Mutating a nanobody against a Staphylococcus helix-turn-helix regulator

The surface this nanobody covered on its target, a helix-turn-helix transcriptional regulator from Staphylococcus, was made of two loop segments, parts of the neighboring helices and the N-terminus. It offered hydrophobic side chains flanked by exposed backbone. All structures and binding effects described here were predicted by computer, not measured.

Target sequence: MENHVKKFRTRNNWNQEELAKKVDVSRQIISLIERNRLIPSVIVATKIAKNFSINVENLFILEDKE

Starting nanobody: EVQLVESGGGLVQAGESLRLSCAASGSISGFLYMGWYRQPPGKQREGVAAILFDVLLKYAESVKGRFAISKANAKNTVYLQMNSLRPEDTAVYYCKVWQQVDQYWGQGTQVTVSS

Computed backbone of the complex, before any changes:
Amino acid sequence: MENHVKKFRTRNNWNQEELAKKVDVSRQIISLIERNRLIPSVIVATKIAKNFSINVENLFILEDKE
Amino acid sequence: EVQLVESGGGLVQAGESLRLSCAASGSISGFLYMGWYRQPPGKQREGVAAILFDVLLKYAESVKGRFAISKANAKNTVYLQMNSLRPEDTAVYYCKVWQQVDQYWGQGTQVTVSS
Repeated sequence: MENHVKKFRTRNNWNQEELAKKVDVSRQIISLIERNRLIPSVIVATKIAKNFSINVENLFILEDKE
Repeated sequence: EVQLVESGGGLVQAGESLRLSCAASGSISGFLYMGWYRQPPGKQREGVAAILFDVLLKYAESVKGRFAISKANAKNTVYLQMNSLRPEDTAVYYCKVWQQVDQYWGQGTQVTVSS
């Protein structure tokens, strides 16, 4: 399973540190999430989705592995 | 460390149903993701269905309307109900769980659908 965090973050012209501040986590946590090395808690995932103005379910992808 | 116990695979005829189970053994808390992947003969492993945060359900387009993922209360067991099976659903099915950084895979179970 993958996510759209990097896609939406870059679409907003935010670097990882800016997103990290908006959702109250370290930049390292954002980096791990974007690299599919950490799945965020529901609280963190919801904050990220709110900052992108999307539903949290649209943050995650279950398509073929790429 | 998480141990996964898969069951329910087998040989069935097209149009029939199977139910796969994936139980995480031992004391487990904080599952954020539980799901199913499959590897058809000669093809790459692909995502089939997942439950995220216990409530968000995701399906591959090829199985929408035919497969249903669910979980059992109290056991952190995930099921894959597979209805209207087709020969194209023939694959080794893998259970996966993800606890923040740690990802665990089951050994896989063979599902074979004959015409």

Numbering is sequential along each chain, with no antibody scheme. At the start, the binder's CDR2 placed L52 and F53 around target F60, while its K58 hydrogen-bonded to the target backbone. CDR1 touched target M1 and I39, and CDR3 lay along the target loop from N36 to I39. Each candidate was made from the best design so far, called the baseline.

Binder L52→D with Y59→W, both in CDR2, was evaluated for its effect on binding, and the prediction was strongly unfavorable. L52 had rested against target M1, I39 and F60, whereas Y59 only grazed target L62. The candidate could not be placed reliably on the target. Burying a carboxylate among hydrophobic side chains was a likely cost, though the tryptophan may have contributed.

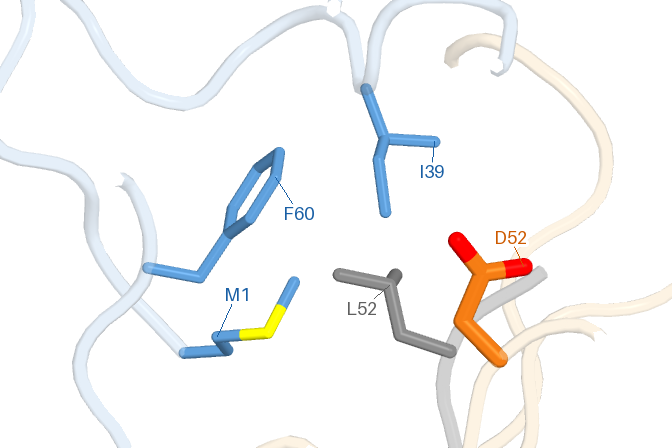
Binder L52→D laid onto the earlier pose near target M1, I39 and F60, with the old side chain gray, the new one orange and target residues blue. Each close-up shows one of several predicted models, with close polar atoms joined by dashes; the discussion ignores those that don't recur across predictions.

Consider binder L52→F, F53→R and V101→F. Relative to the baseline, predicted affinity was sharply lowered, and no dependable binding geometry emerged. F53 had sat against target S41, V42, A45 and F60, a mostly nonpolar patch that probably suited arginine poorly. The new phenylalanines also added bulk where the binder had met target F60 and L38, so no single mutation could be blamed.

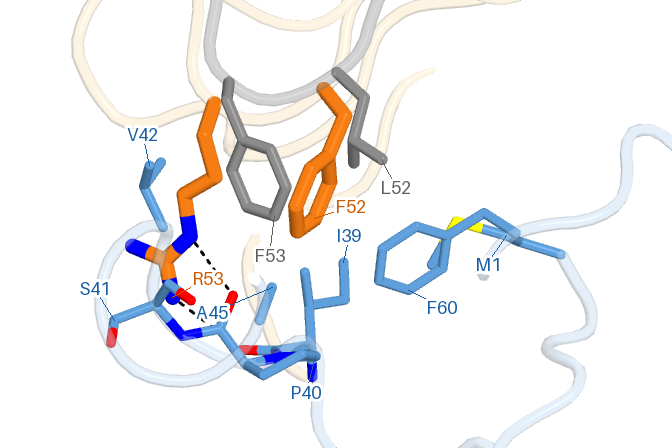
Binder F53→R and L52→F with target M1, I39, V42, A45 and F60.

The binder was altered by F53→M alone, and its modelled grip loosened. Methionine kept target V42, A45 and F60 and traded S41 for V56, while binder Y33 picked up target I39. The patch remained covered, so a flexible chain presumably filled it less well than a rigid ring.

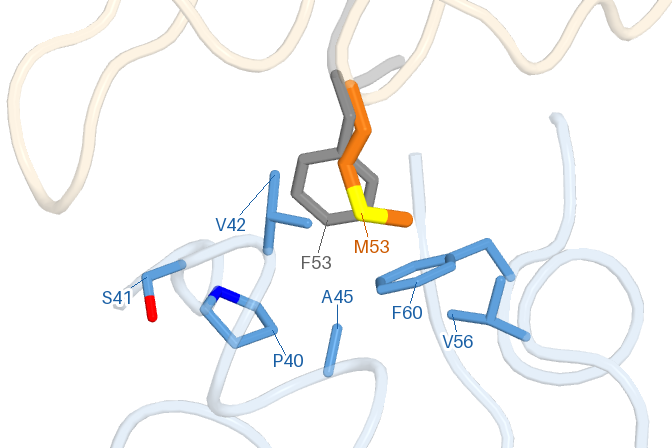
Binder F53→M with target S41, V42, A45, V56 and F60.

Once Y33→E was made in the binder's CDR1, the predicted interaction was severely undermined. The tyrosine had leaned on target M1, and with glutamate the model found no convincing complex. Replacing an aromatic face with a charge beside that methionine probably removed useful hydrophobic contact.

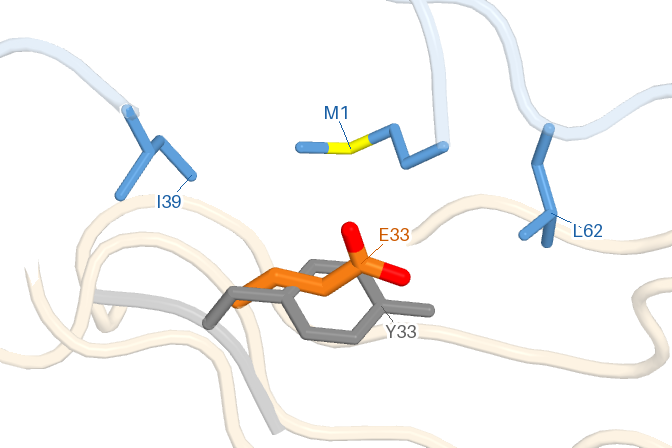
Binder Y33→E laid onto the earlier pose near target M1, I39 and L62.

Upon binder L32→H in CDR1 and Q100→D in CDR3, the complex was predicted to form more readily. The leucine had touched only target I39. Histidine reached target I39, P40 and S41 and hydrogen-bonded to the backbone of the first two. Binder position 100 kept its backbone-to-backbone bond with target I39, which needs no particular side chain. The contacts pointed to histidine, a ring that can both pack and hydrogen-bond, but its effect was not isolated. Both mutations entered the baseline.

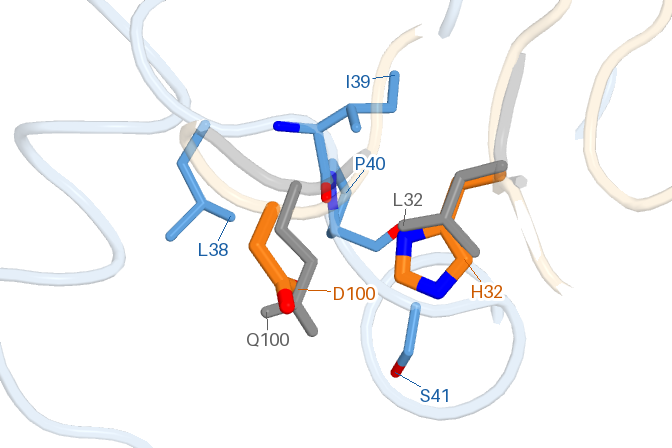
Binder L32→H and Q100→D with target L38, I39, P40 and S41.

Binder Y33→W was evaluated, and the computed call was unfavorable. Tryptophan added target I39 and L62 to the existing M1 contact, and binder Y37 and W105 reached target D64. However, binder H32 lost its hydrogen bond to target I39 and its packing against P40, and binder L52 came away from target I39. The larger ring seemed to gain contact at its neighbors' expense.

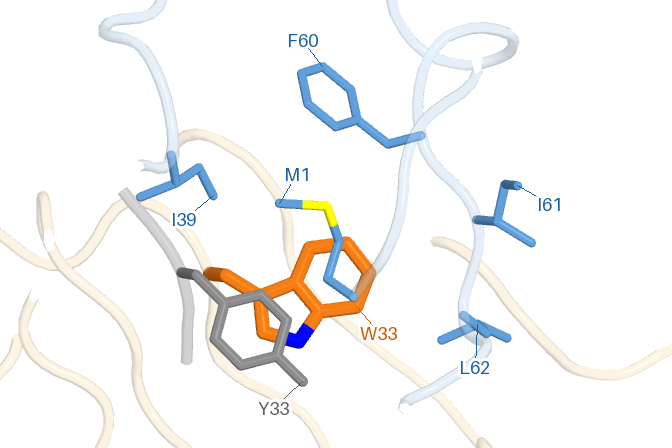
Binder Y33→W with target M1, I39, F60 and L62.

Take L56→N in the binder's CDR2. Predicted affinity was neither clearly raised nor lowered, and the baseline stayed. Leucine had lain against target E57, which asparagine only brushed, while binder Y33 gained contact with target I39. The leucine's packing apparently mattered little, or its loss was offset.

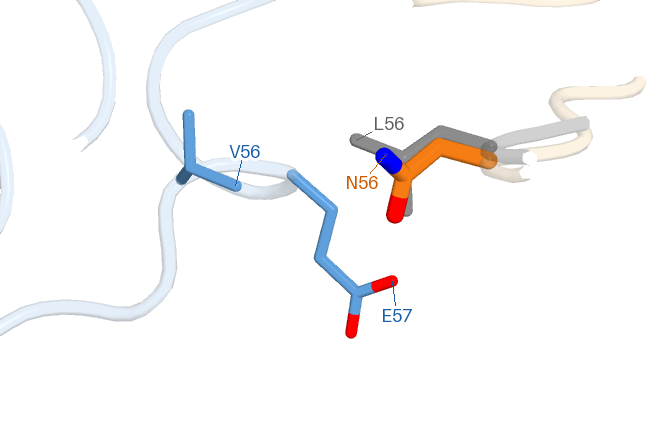
Binder L56→N with target V56 and E57.

The binder was altered by H32→L and K58→V, and its predicted grip loosened. Restoring leucine removed the hydrogen bonds to target I39 and P40. Valine touched target L62 but could not replace lysine's bonds to the backbone of target E57 and F60. Binder L52 and W98 also lost contact with target I39 and R37, respectively. Both mutations removed partners for exposed backbone, so either could have been responsible.

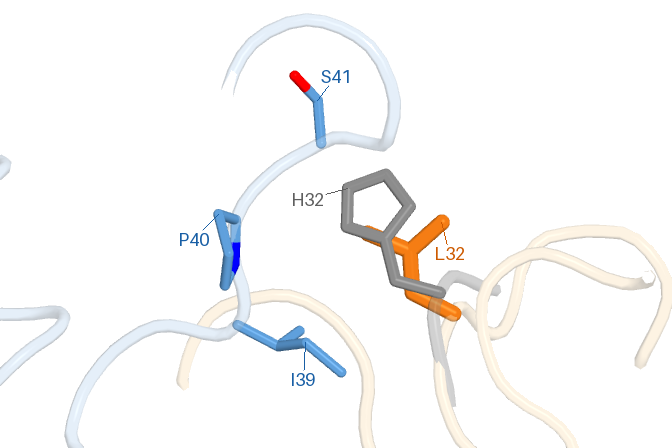
Binder H32→L with target I39, P40 and S41.

Once binder Y33→L, W98→Q and V101→I were made, the modelled interaction was strengthened. L33 touched both M1 and I39 of the target without costing binder H32 its bonds. In CDR3, W98 had spread over target M1 and N36 through I39, whereas glutamine kept I39 and hydrogen-bonded to the R37 backbone. Binder position 101 shifted from target L38 to the target's own L32. A closer fit may have outweighed the lost links from binder L52 to target I39 and from binder Q103 to target N36. All three mutations were carried forward, their separate contributions unknown.

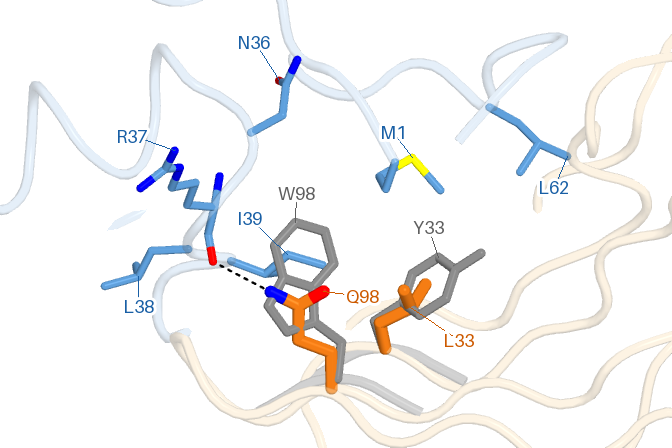
Binder W98→Q and Y33→L with target M1, N36, R37, L38 and I39.

Upon binder L52→F alone, the complex was expected to form far less readily. Phenylalanine touched target M1 and F60, as leucine had, but the binder's framework residue Y37 lost its hydrogen bond to the target M1 backbone. This suggested a space too tight for a ring, however suitable its hydrophobicity.

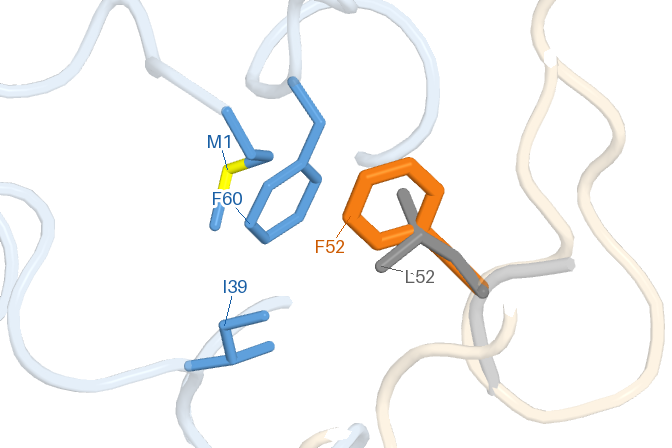
Binder L52→F with target M1, I39 and F60.

The binder's CDR2 combination A50→P, F53→M and K58→R was evaluated, and the prediction was heavily unfavorable. No trustworthy pose remained to inspect. A50 had skimmed target M1 and L62, F53 had covered the hydrophobic patch, and K58 had bonded to the target backbone. The methionine had already been unfavorable alone, and proline may have distorted the strand, but the shares could not be separated.

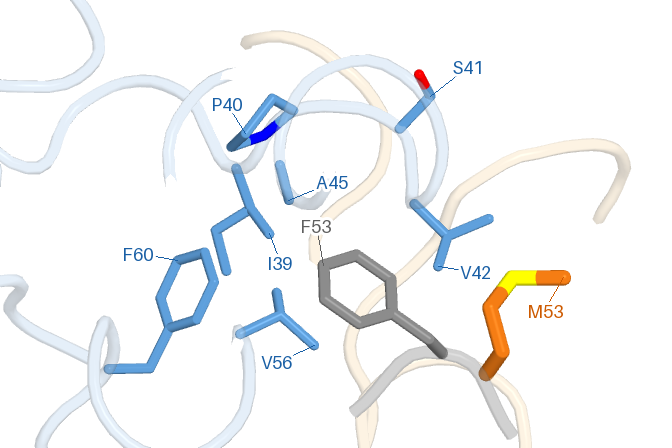
Binder F53→M laid onto the earlier pose near target I39, V42, A45 and F60.

Consider binder L56→I. Predicted affinity was raised, and this candidate became the baseline. Isoleucine lay against target E57 just as leucine had, and elsewhere binder Y37 gained a hydrogen bond to target E63. The β-branched side chain may have subtly reseated the binder, but the local contacts did not explain the gain.

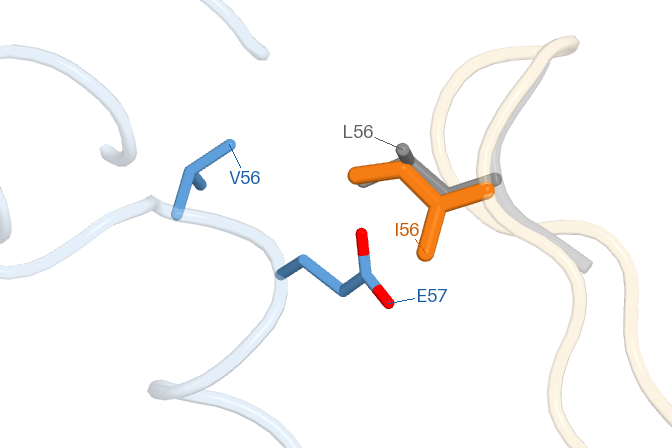
Binder L56→I with target V56 and E57.

The binder was altered by L57→I in CDR2 and D102→E in CDR3, and its computed grip stayed about as it was. Neither position made lasting contact with the target before or after. Binder Y37 and W105 reached target E66, and binder K96 formed a salt bridge with it, without evident benefit. Neither mutation was kept.

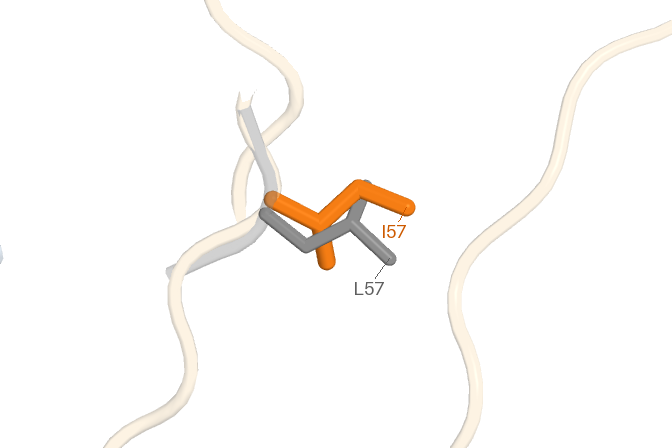
Binder L57→I, with no target residue close enough to be drawn.

Once binder L52→P and K96→N were made, the predicted interaction was badly undermined. L52 had pressed against target F60, while K96 in CDR3 had hardly reached target M1. The candidate had no reliable bound arrangement. Proline restricts the backbone and removes its amide hydrogen, so it plausibly disturbed CDR2, although the asparagine could not be excluded.

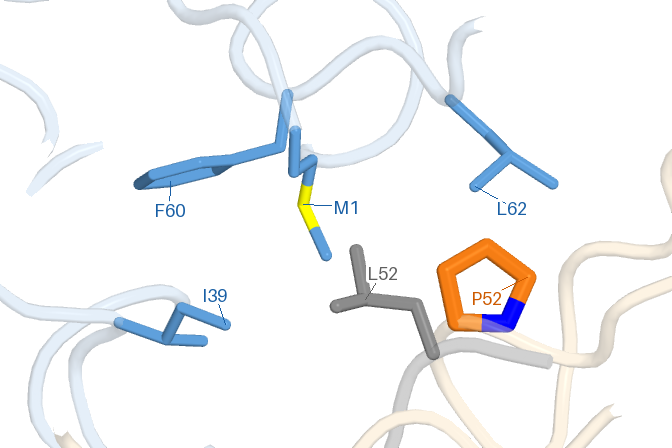
Binder L52→P laid onto the earlier pose near target M1, I39, F60 and L62.

Upon binder L52→V, Y59→T and D100→L, the modelled complex formed less readily. V52 still met target F60, T59 still grazed target L62, and L100 kept both the contact with target L38 and the backbone bond to I39. Binder F53 even added target P40. These contacts left the decline unexplained.

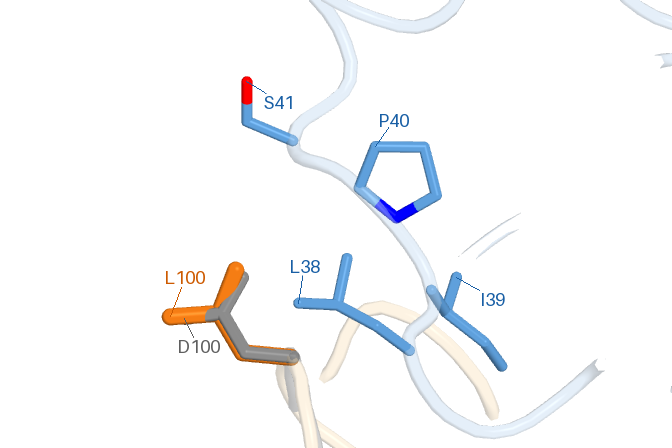
Binder D100→L with target L38, I39, P40 and S41.

Binder F53→Y, K58→N and I101→S were evaluated together, and the computed call was strongly unfavorable. Tyrosine bonded to the target P40 backbone and reached V56 but left F60. Asparagine lost the bonds to target E57 and F60, and serine gave up a faint contact with target L32. Binder Y37 lost its bonds to target M1 and E63, and contacts gained at target E66 did not compensate. Weaker engagement around target F60 was a plausible cause.

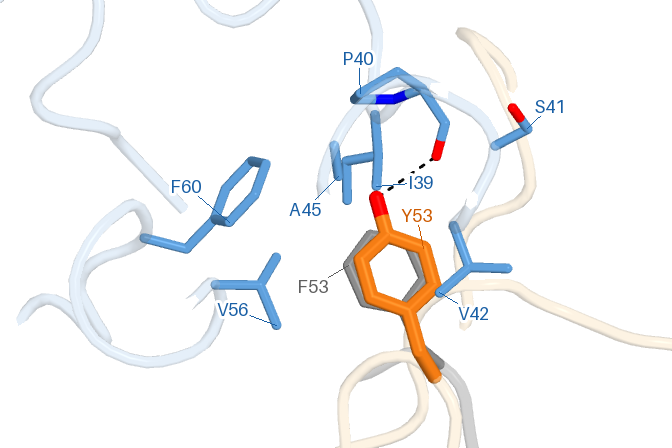
Binder F53→Y with target I39, P40, V42, A45, V56 and F60.

The best design overall was the baseline established by L56→I. It carried binder L32→H, Y33→L, L56→I, W98→Q, Q100→D and V101→I, and was predicted to bind far better than the starting nanobody, with a confidently modelled interface.

Final nanobody: EVQLVESGGGLVQAGESLRLSCAASGSISGFHLMGWYRQPPGKQREGVAAILFDVILKYAESVKGRFAISKANAKNTVYLQMNSLRPEDTAVYYCKVQQDIDQYWGQGTQVTVSS

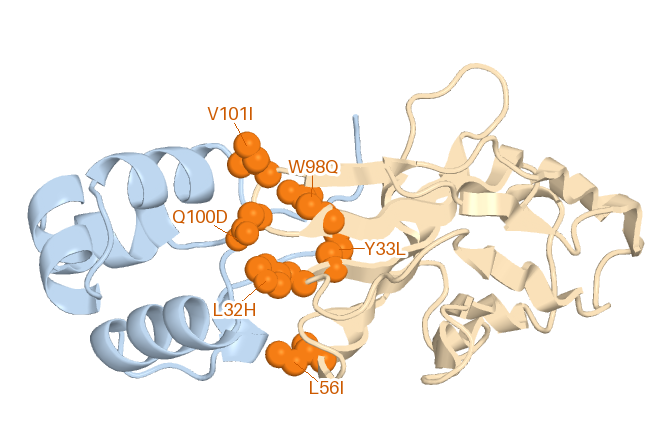
The final complex, with the target pale blue, the binder pale orange and side chains that differ from the start as orange spheres.

The predictions favored closely fitted hydrophobic residues at the center: binder F53 over target V42, A45 and F60, binder L52 against target F60, and binder L33 against target M1 and I39. Around them, the preferred design hydrogen-bonded to the target backbone, using binder H32 for I39 and P40, K58 for E57 and F60, Q98 for R37, and Y37 for M1. The main chain of binder D100 and G47 paired with target I39 and E63, respectively, and isoleucine was preferred at binder position 56.

The changes to avoid on the binder, going by single mutations, were a ring at 52, methionine at 53, and glutamate or tryptophan at 33. Combined mutations argued less directly against charge at 52 or 53, proline at 50 or 52, and replacing K58. Overall, the models favored a snug nonpolar center edged with backbone hydrogen bonds over added bulk.